Mutating an antibody Fv against a MoaD/ThiS family protein

The target was a MoaD/ThiS family protein from Chitinophagaceae.

Target sequence: MTDTLTIRCFGQLTELLGGDKLVMPIVSDSDELLRSLINKYPFLLTTKFIVSIDRKVIRTKTQLTSESEIAIMPPFSGG

Starting heavy (HC) and light (LC) variable domains, each numbered sequentially: VH: EVQLVESGGGLVKPGGSLKLSCAASGFTFSNYWMSWVRQTPEKRLEWVATILQDGSEKYYPDSVKGRFTISRDNAKNSLYLQMSSLRSEDTAMYYCARIVVEDEDLKEWDYWGQGTSVTVSS VL: EIVLTQSPALMAASPGEKVTITCSVSLSDVYVFIFWYQQKSETSPKPWIYGNFFLSSGVPVRFSGSGSGTSYSLTISSMEAEDAATYYCQQIDITRWTFGGGTKLEIK

In silico complex, binder last:
Amino acid sequence: MTDTLTIRCFGQLTELLGGDKLVMPIVSDSDELLRSLINKYPFLLTTKFIVSIDRKVIRTKTQLTSESEIAIMPPFSGG
Amino acid sequence: EVQLVESGGGLVKPGGSLKLSCAASGFTFSNYWMSWVRQTPEKRLEWVATILQDGSEKYYPDSVKGRFTISRDNAKNSLYLQMSSLRSEDTAMYYCARIVVEDEDLKEWDYWGQGTSVTVSS
Amino acid sequence: EIVLTQSPALMAASPGEKVTITCSVSLSDVYVFIFWYQQKSETSPKPWIYGNFFLSSGVPVRFSGSGSGTSYSLTISSMEAEDAATYYCQQIDITRWTFGGGTKLEIK
Repeated sequence: MTDTLTIRCFGQLTELLGGDKLVMPIVSDSDELLRSLINKYPFLLTTKFIVSIDRKVIRTKTQLTSESEIAIMPPFSGG
Repeated sequence: EVQLVESGGGLVKPGGSLKLSCAASGFTFSNYWMSWVRQTPEKRLEWVATILQDGSEKYYPDSVKGRFTISRDNAKNSLYLQMSSLRSEDTAMYYCARIVVEDEDLKEWDYWGQGTSVTVSS
Repeated sequence: EIVLTQSPALMAASPGEKVTITCSVSLSDVYVFIFWYQQKSETSPKPWIYGNFFLSSGVPVRFSGSGSGTSYSLTISSMEAEDAATYYCQQIDITRWTFGGGTKLEIK
């Protein structure tokens, strides 16, 4: 049964979110994903980050499946 | 009931100085981050300064850095803004605002004072 | 730094109309959570929506918020006279607070 999504976390977000992977119940789209993230990790309200789905940075509401590759990362890494 | 009351505004010439005060009541002042936010005559809202609950860190936008100093006296439940080298673009209504920090979450300004008016004019 | 651009700057709506106010983020590819404030004439701003989606205490359910990539919105499903106000969006970075320019909403 694959009723979950895996979110990969990069950079400083790994420490803040407690690991390099998060497992969450499946949701239908990126808005529901972000709503769920803020409910679980409210500190994100004051954070800026990049969200990618299937290796593309999202620019509009994006539909999700259990096979979607989801990543969140700081907007700038390295110097 | 939460109350924030600003004072100290007035008419000042360019290059002058003012010190604004904000008296807080109805909550444990020392548990909250506090900010000054201003509203220009054109109705734009601009963040001016933020100070942590113990005063250990202070943040300013580039437009006021070096000219304004935020401070607090937790024993007197008071917040201050020392303004110097005032310019005409500093003309605004200045609000004292409380930041929600019950934990490290939700940093909105949940209570704002009535404001105190500062006019910088020759 | 992030610049928030609100549109329209001014609009009017009749009772019962759907209203949408937009806040656009200047940095490409960066997702943020937006806070909305309502300000009526002669008063200080009030919290209205936080974290793109969540209504502040006492806000009528006809209000909603959405995040859509770099464009974020406040929607009123059916305009009421008391909704006439100026609405400001805000983004918070822990070291910097940024407002949009405001949208003045009038009742027709």

All structures and effects described here came from computation, and none from experiment.

1. We began with LC F54L/I92T, which ranked far worse than the starting design. LC Phe54, in CDR-L2, had rested against target Arg35, Ile38 and Asn39, and LC Ile92, in CDR-L3, against target Thr46. Both side chains became smaller, but the variant could not be placed reliably, so the cause remained unclear.

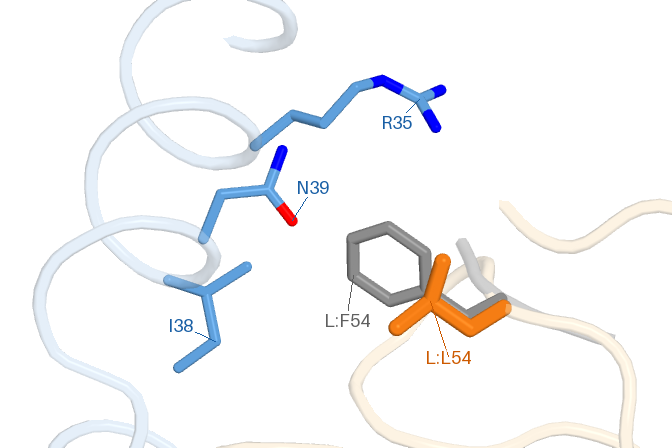
LC F54L overlaid on the earlier pose near target Arg35, Ile38 and Asn39, with the old side chain gray, the new one orange and target residues blue. Dashes in these pictures mark polar contacts in a single prediction; some don't hold up in repeat predictions, and the text doesn't count them.

2. With LC I92T/I94V, computed binding again went down sharply. LC Ile92 had leaned on target Thr46, which LC Ile94 only grazed. The pair trimmed hydrophobic bulk from CDR-L3, but without a dependable pose, neither mutation could be singled out.

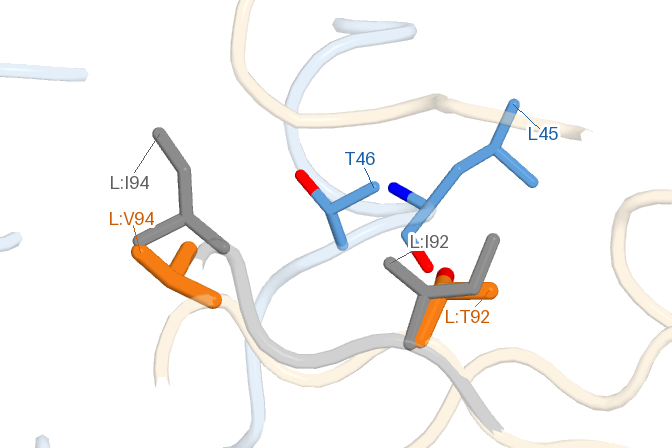
LC I92T/I94V overlaid on the earlier pose beside target Leu45 and Thr46.

3. LC Y31W/I94P was inferior by the score. LC Tyr31, in CDR-L1, had packed against target Leu34, Phe49 and Val51, and its backbone hydrogen-bonded to that of Phe49. The variant's placement was uncertain. A larger indole may have fitted poorly there, or proline may have distorted CDR-L3.

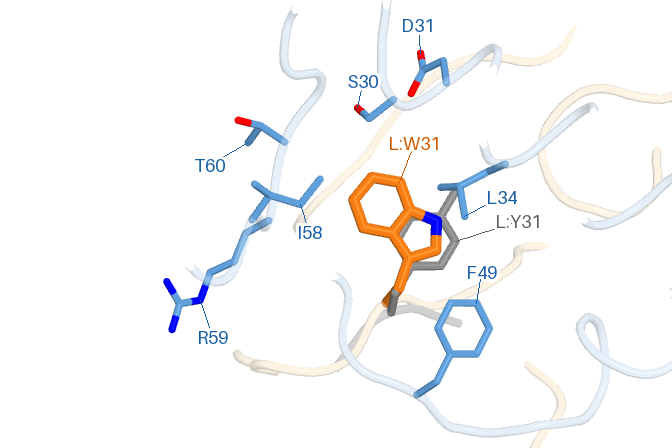
LC Y31W among target Asp31, Leu34, Phe49 and Ile58.

4. LC D29Y/G51R was computed to be strongly unfavorable, and no trustworthy pose emerged. LC Asp29 had touched target Val57 and formed a salt bridge with target Arg59, while LC Gly51 just brushed target Leu45. Tyrosine removed a charge, and arginine put a long, charged side chain near a hydrophobic surface, where it may have lacked room.

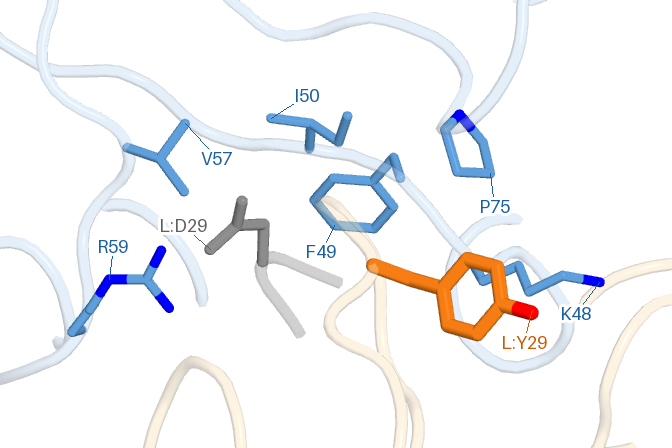
LC D29Y overlaid on the earlier pose near target Val57 and Arg59.

5. Computed binding fell steeply for LC F33Y/I92R. LC Phe33, in CDR-L1, had sat in a hydrophobic patch made of target Leu34, Ile38, Leu44, Leu45 and Phe49. Burying a hydroxyl there could be costly, as could replacing LC Ile92 with a cation near target Lys48. The model was too uncertain to distinguish these possibilities.

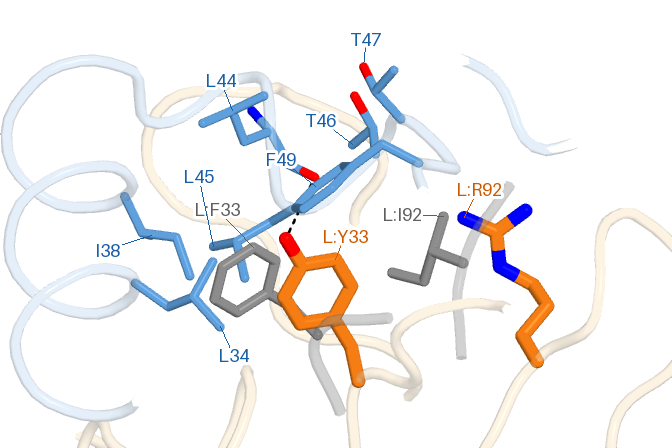
LC F33Y/I92R with target Leu34, Ile38, Leu44, Leu45, Thr46 and Phe49.

6. HC K107I with LC D29E ranked about level with the current lead, still the starting design. LC Glu29 kept the salt bridge to target Arg59 but gave up the packing on Val57. In CDR-H3, HC Ile107 merely grazed target Leu45, where the lysine had made no lasting contact, and HC Asp105 slipped off target Pro42. Neither mutation was retained.

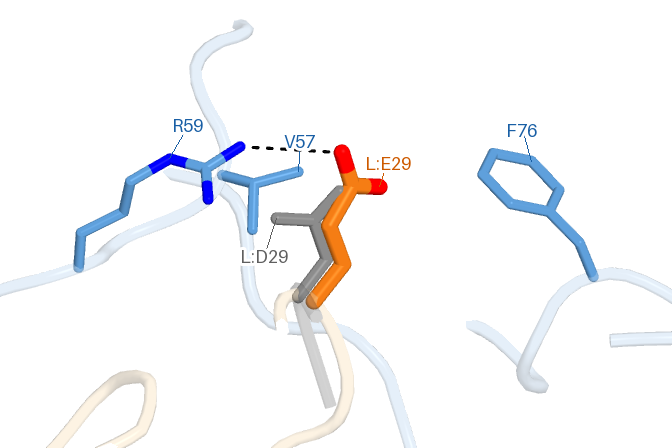
LC D29E beside target Val57 and Arg59.

7. LC Y31W/F33P ranked worse, with no reliable placement. It changed both CDR-L1 aromatics that lay against target Leu34 and Phe49. Proline could hardly fill the space of a phenyl ring, although tryptophan at LC position 31 had now appeared in two inferior variants and may have contributed.

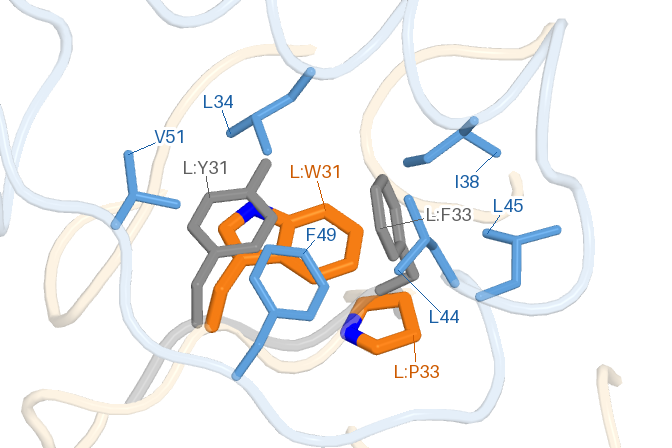
LC Y31W/F33P facing target Leu34, Ile38, Leu44, Leu45, Phe49 and Val51.

8. For LC F35W/I94V, computed binding went up. LC Trp35 packed against target Leu45, as the phenylalanine had, and LC Val94 still only skimmed target Thr46. Nearby, LC Tyr31 reached target Ile58 and LC Phe53 gained a backbone hydrogen bond to target Arg35, while LC Phe33 lost target Leu34 and LC Ile92 lost Thr46. The broader ring may have reseated the interface, though it was not tested alone. This variant became the current lead.

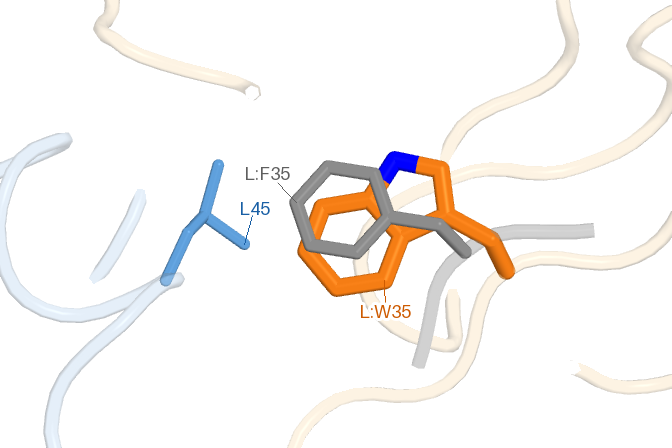
LC F35W against target Leu45.

9. LC F53V/V94Y proved far inferior by the score and could not be positioned with confidence. LC Phe53, in CDR-L2, had covered Asp31, Leu34 and Arg35 on a target helix. Valine was probably too short to span that surface, but tyrosine might also have crowded the area around target Thr46.

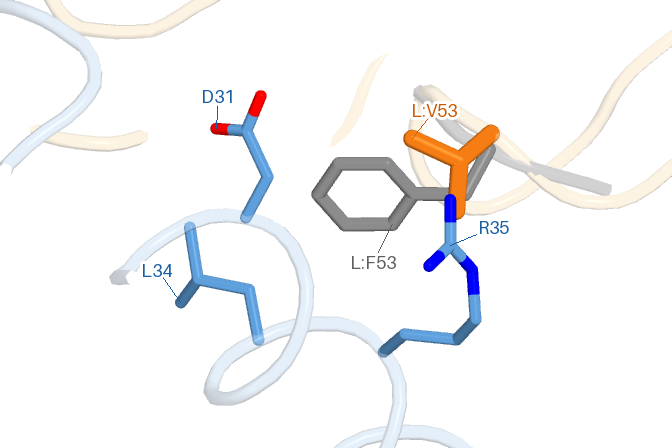
LC F53V near target Asp31, Leu34 and Arg35.

10. LC D29Y/D93E left computed binding essentially unchanged. LC Tyr29 lost the salt bridge to target Arg59 and only brushed Ile50, Val57 and Arg59. LC Glu93 kept the aspartate's salt bridge to target Lys48 and added packing against it, while LC Ile92 regained target Thr46. Gains and losses may have cancelled, and the current lead stayed. Since Tyr29 was tolerated here, LC G51R became the likelier problem in variant 4.

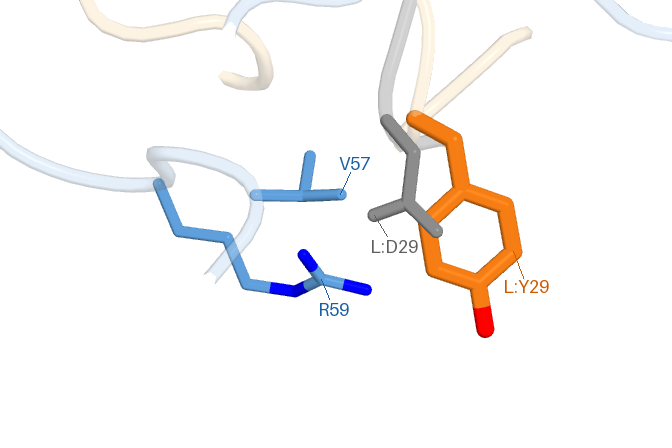
LC D29Y beside target Val57 and Arg59.

11. HC L106F with LC D93H was computed to be highly unfavorable. HC Leu106 had only just reached target Leu45, and LC Asp93 had paired with target Lys48. Histidine removed that negative charge and phenylalanine added bulk to CDR-H3, but no credible pose was available to show what mattered.

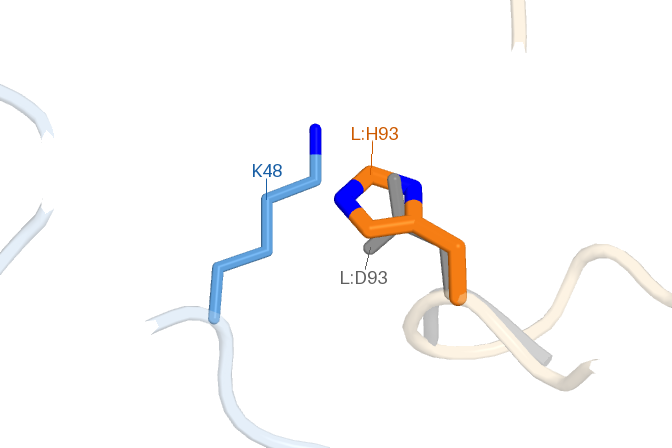
LC D93H near target Lys48.

12. LC V30E/F33L also ranked much worse, and its placement was doubtful. LC Val30 had packed against target Lys48 and Pro75, and LC Phe33 against target Ile38, Leu44, Leu45 and Phe49. Leucine may have underfilled that patch, or glutamate may have suited a packing position poorly despite the nearby lysine.

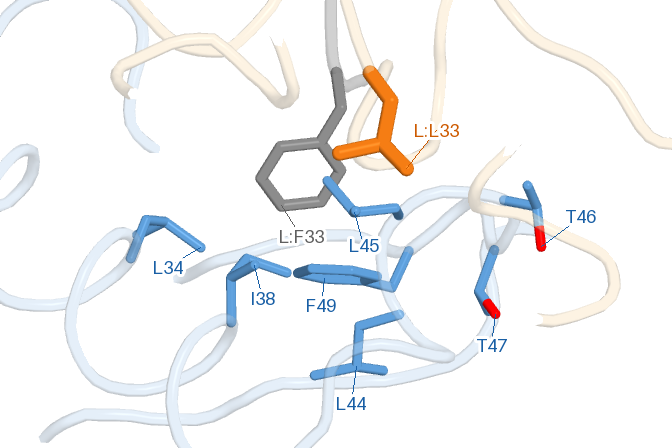
LC F33L overlaid on the earlier pose among target Ile38, Leu44, Leu45 and Phe49.

13. HC D105N with LC I92T was superior by the score. HC Asp105 had by then only grazed target Thr46, whereas the neutral asparagine packed against target Pro42 and Phe43. LC Thr92 made a backbone hydrogen bond to target Lys48, where the isoleucine had held no stable contact. LC Gln91 also hydrogen-bonded to Lys48, and HC Leu106 and LC Val94 settled on Thr46, while LC Asp93 lost its salt bridge. The new contacts apparently outweighed that loss, and this became the current lead. I92T had been in the inferior variants 1 and 2, so its effect seemed to depend on the surrounding mutations.

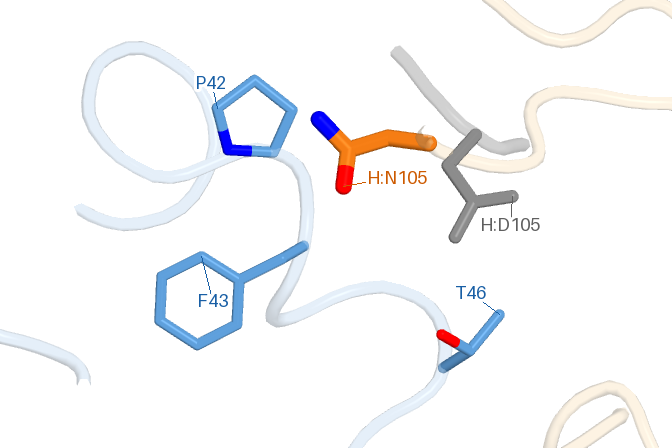
HC D105N with target Pro42, Phe43 and Thr46.

14. LC F33M/D93S sent computed binding far down and left the pose unresolved. LC Asp93 was by now hardly touching target Thr46 and Lys48, whereas LC Phe33 lay against the whole hydrophobic patch. Exchanging a rigid ring for flexible methionine was therefore the more plausible cause, though it was not isolated.

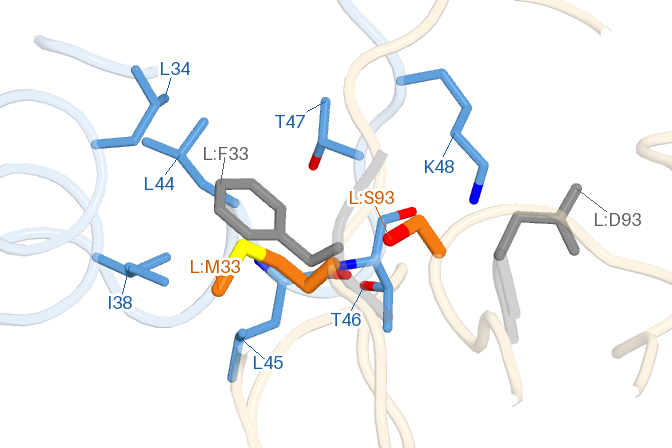
LC F33M/D93S overlaid on the earlier pose near target Leu34, Ile38, Leu44, Leu45, Thr46 and Lys48.

15. HC E104D with LC F54L ranked better and became the current lead. Neither acid at HC position 104 made a persistent target contact. LC Leu54 kept the packing on target Ile38 but gave up Arg35 and Asn39. The contacts did not explain the gain, but they suggested that a ring was dispensable here, even though F54L had been part of variant 1.

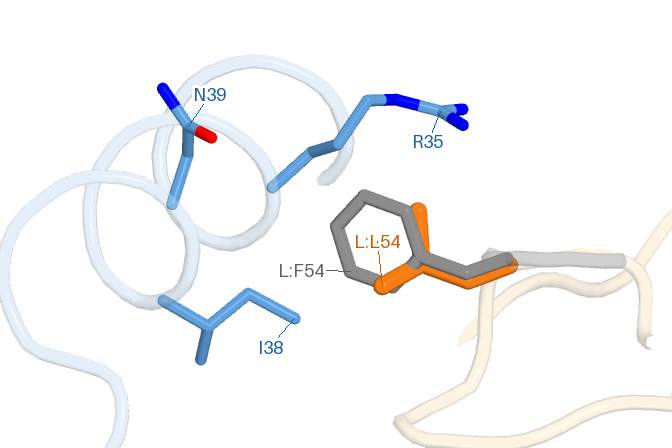
LC F54L beside target Arg35, Ile38 and Asn39.

16. HC N105M with LC L27T was markedly inferior by the score, with no dependable pose. HC Asn105 had fitted against target Pro42 and Phe43, while LC Leu27 had no regular contact. Methionine may have been too long for that spot, or threonine may have altered the shape of CDR-L1 indirectly.

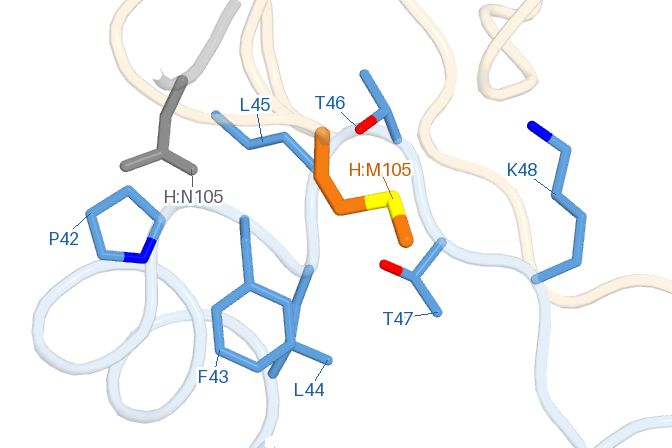
HC N105M overlaid on the earlier pose near target Pro42, Phe43 and Thr46.

17. Computed binding dropped heavily with LC S28A/T92P. LC Ala28 lost the serine's faint contact with target Arg59. LC Pro92 lost the backbone hydrogen bond to target Lys48, and LC Val94 came off target Thr46. Proline restricts the backbone and has no amide hydrogen, so a disturbed CDR-L3 was the likelier explanation.

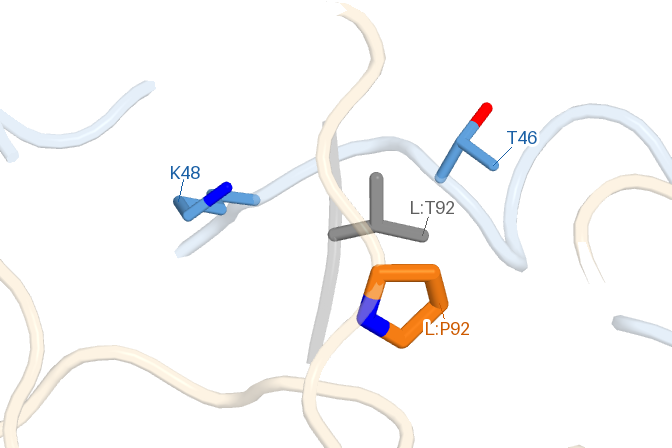
LC T92P near target Thr46 and Lys48.

18. LC S28L/F53V ranked far worse and could not be placed reliably. LC Ser28 had only skimmed target Arg59, but LC Phe53 had packed on target Asp31, Leu34 and Arg35 and made a backbone hydrogen bond to Arg35. Valine here had now accompanied a large drop with two different partners, which pointed toward the missing ring.

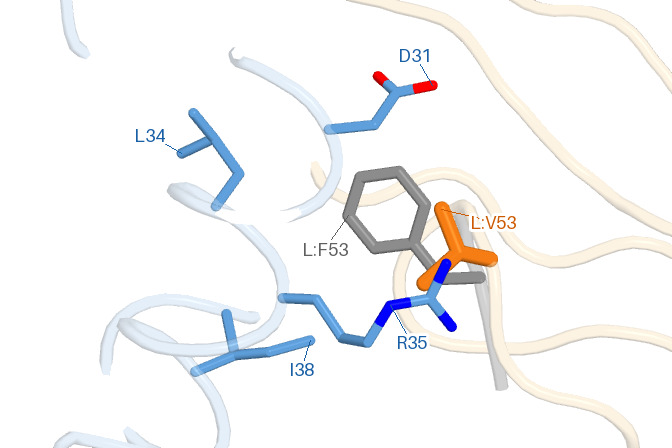
LC F53V overlaid on the earlier pose beside target Asp31, Leu34, Arg35 and Ile38.

The best design overall was variant 15, carrying HC E104D/D105N and LC F35W/F54L/I92T/I94V. It ranked far better than the start, and its interface was predicted with confidence.

Final sequence: VH: EVQLVESGGGLVKPGGSLKLSCAASGFTFSNYWMSWVRQTPEKRLEWVATILQDGSEKYYPDSVKGRFTISRDNAKNSLYLQMSSLRSEDTAMYYCARIVVEDDNLKEWDYWGQGTSVTVSS VL: EIVLTQSPALMAASPGEKVTITCSVSLSDVYVFIWWYQQKSETSPKPWIYGNFLLSSGVPVRFSGSGSGTSYSLTISSMEAEDAATYYCQQTDVTRWTFGGGTKLEIK

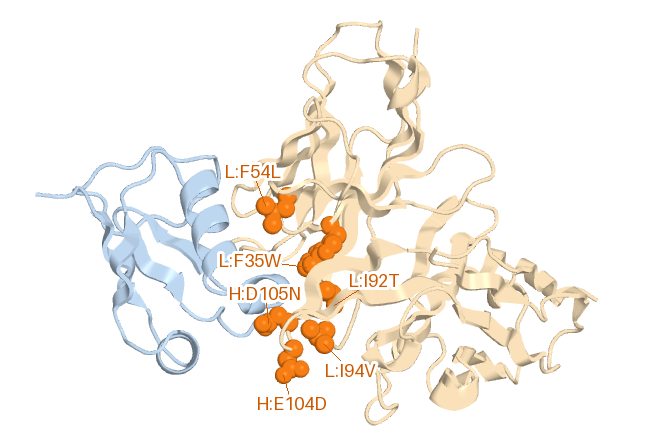
The final complex, with the target pale blue, the binder pale orange and side chains differing from the start as orange spheres.

So what did this target want? The predictions favored LC aromatics across its hydrophobic face: Tyr31 on target Leu34, Phe49, Val51 and Ile58, with backbone pairing to Phe49; Phe33 in the patch around target Ile38 and Leu44; Trp35 on target Leu45; and Phe53 along the target helix from Asp31 to Arg35. At LC position 54, leucine sufficed for target Ile38.

Around that core, they favored compact, neutral residues. HC Asn105 met target Pro42 and Phe43, LC Gln91 and Thr92 hydrogen-bonded to target Lys48, LC Val30 packed against that lysine, and HC Leu106 and LC Val94 covered target Thr46. The LC framework from Ser66 to Ser68 added hydrogen bonds to target Asp31, Arg59 and Thr60. Salt bridges seemed more negotiable, although LC Asp29 kept its pairing with Arg59.

The predictions argued against replacing LC Tyr31, Phe33 or Phe53, and against arginine at LC position 51, proline at LC position 92 or methionine at HC position 105. Every mutation was tested in a pair, so these remained inferences, and two mutations from the very first, far inferior variant ended up in the best design.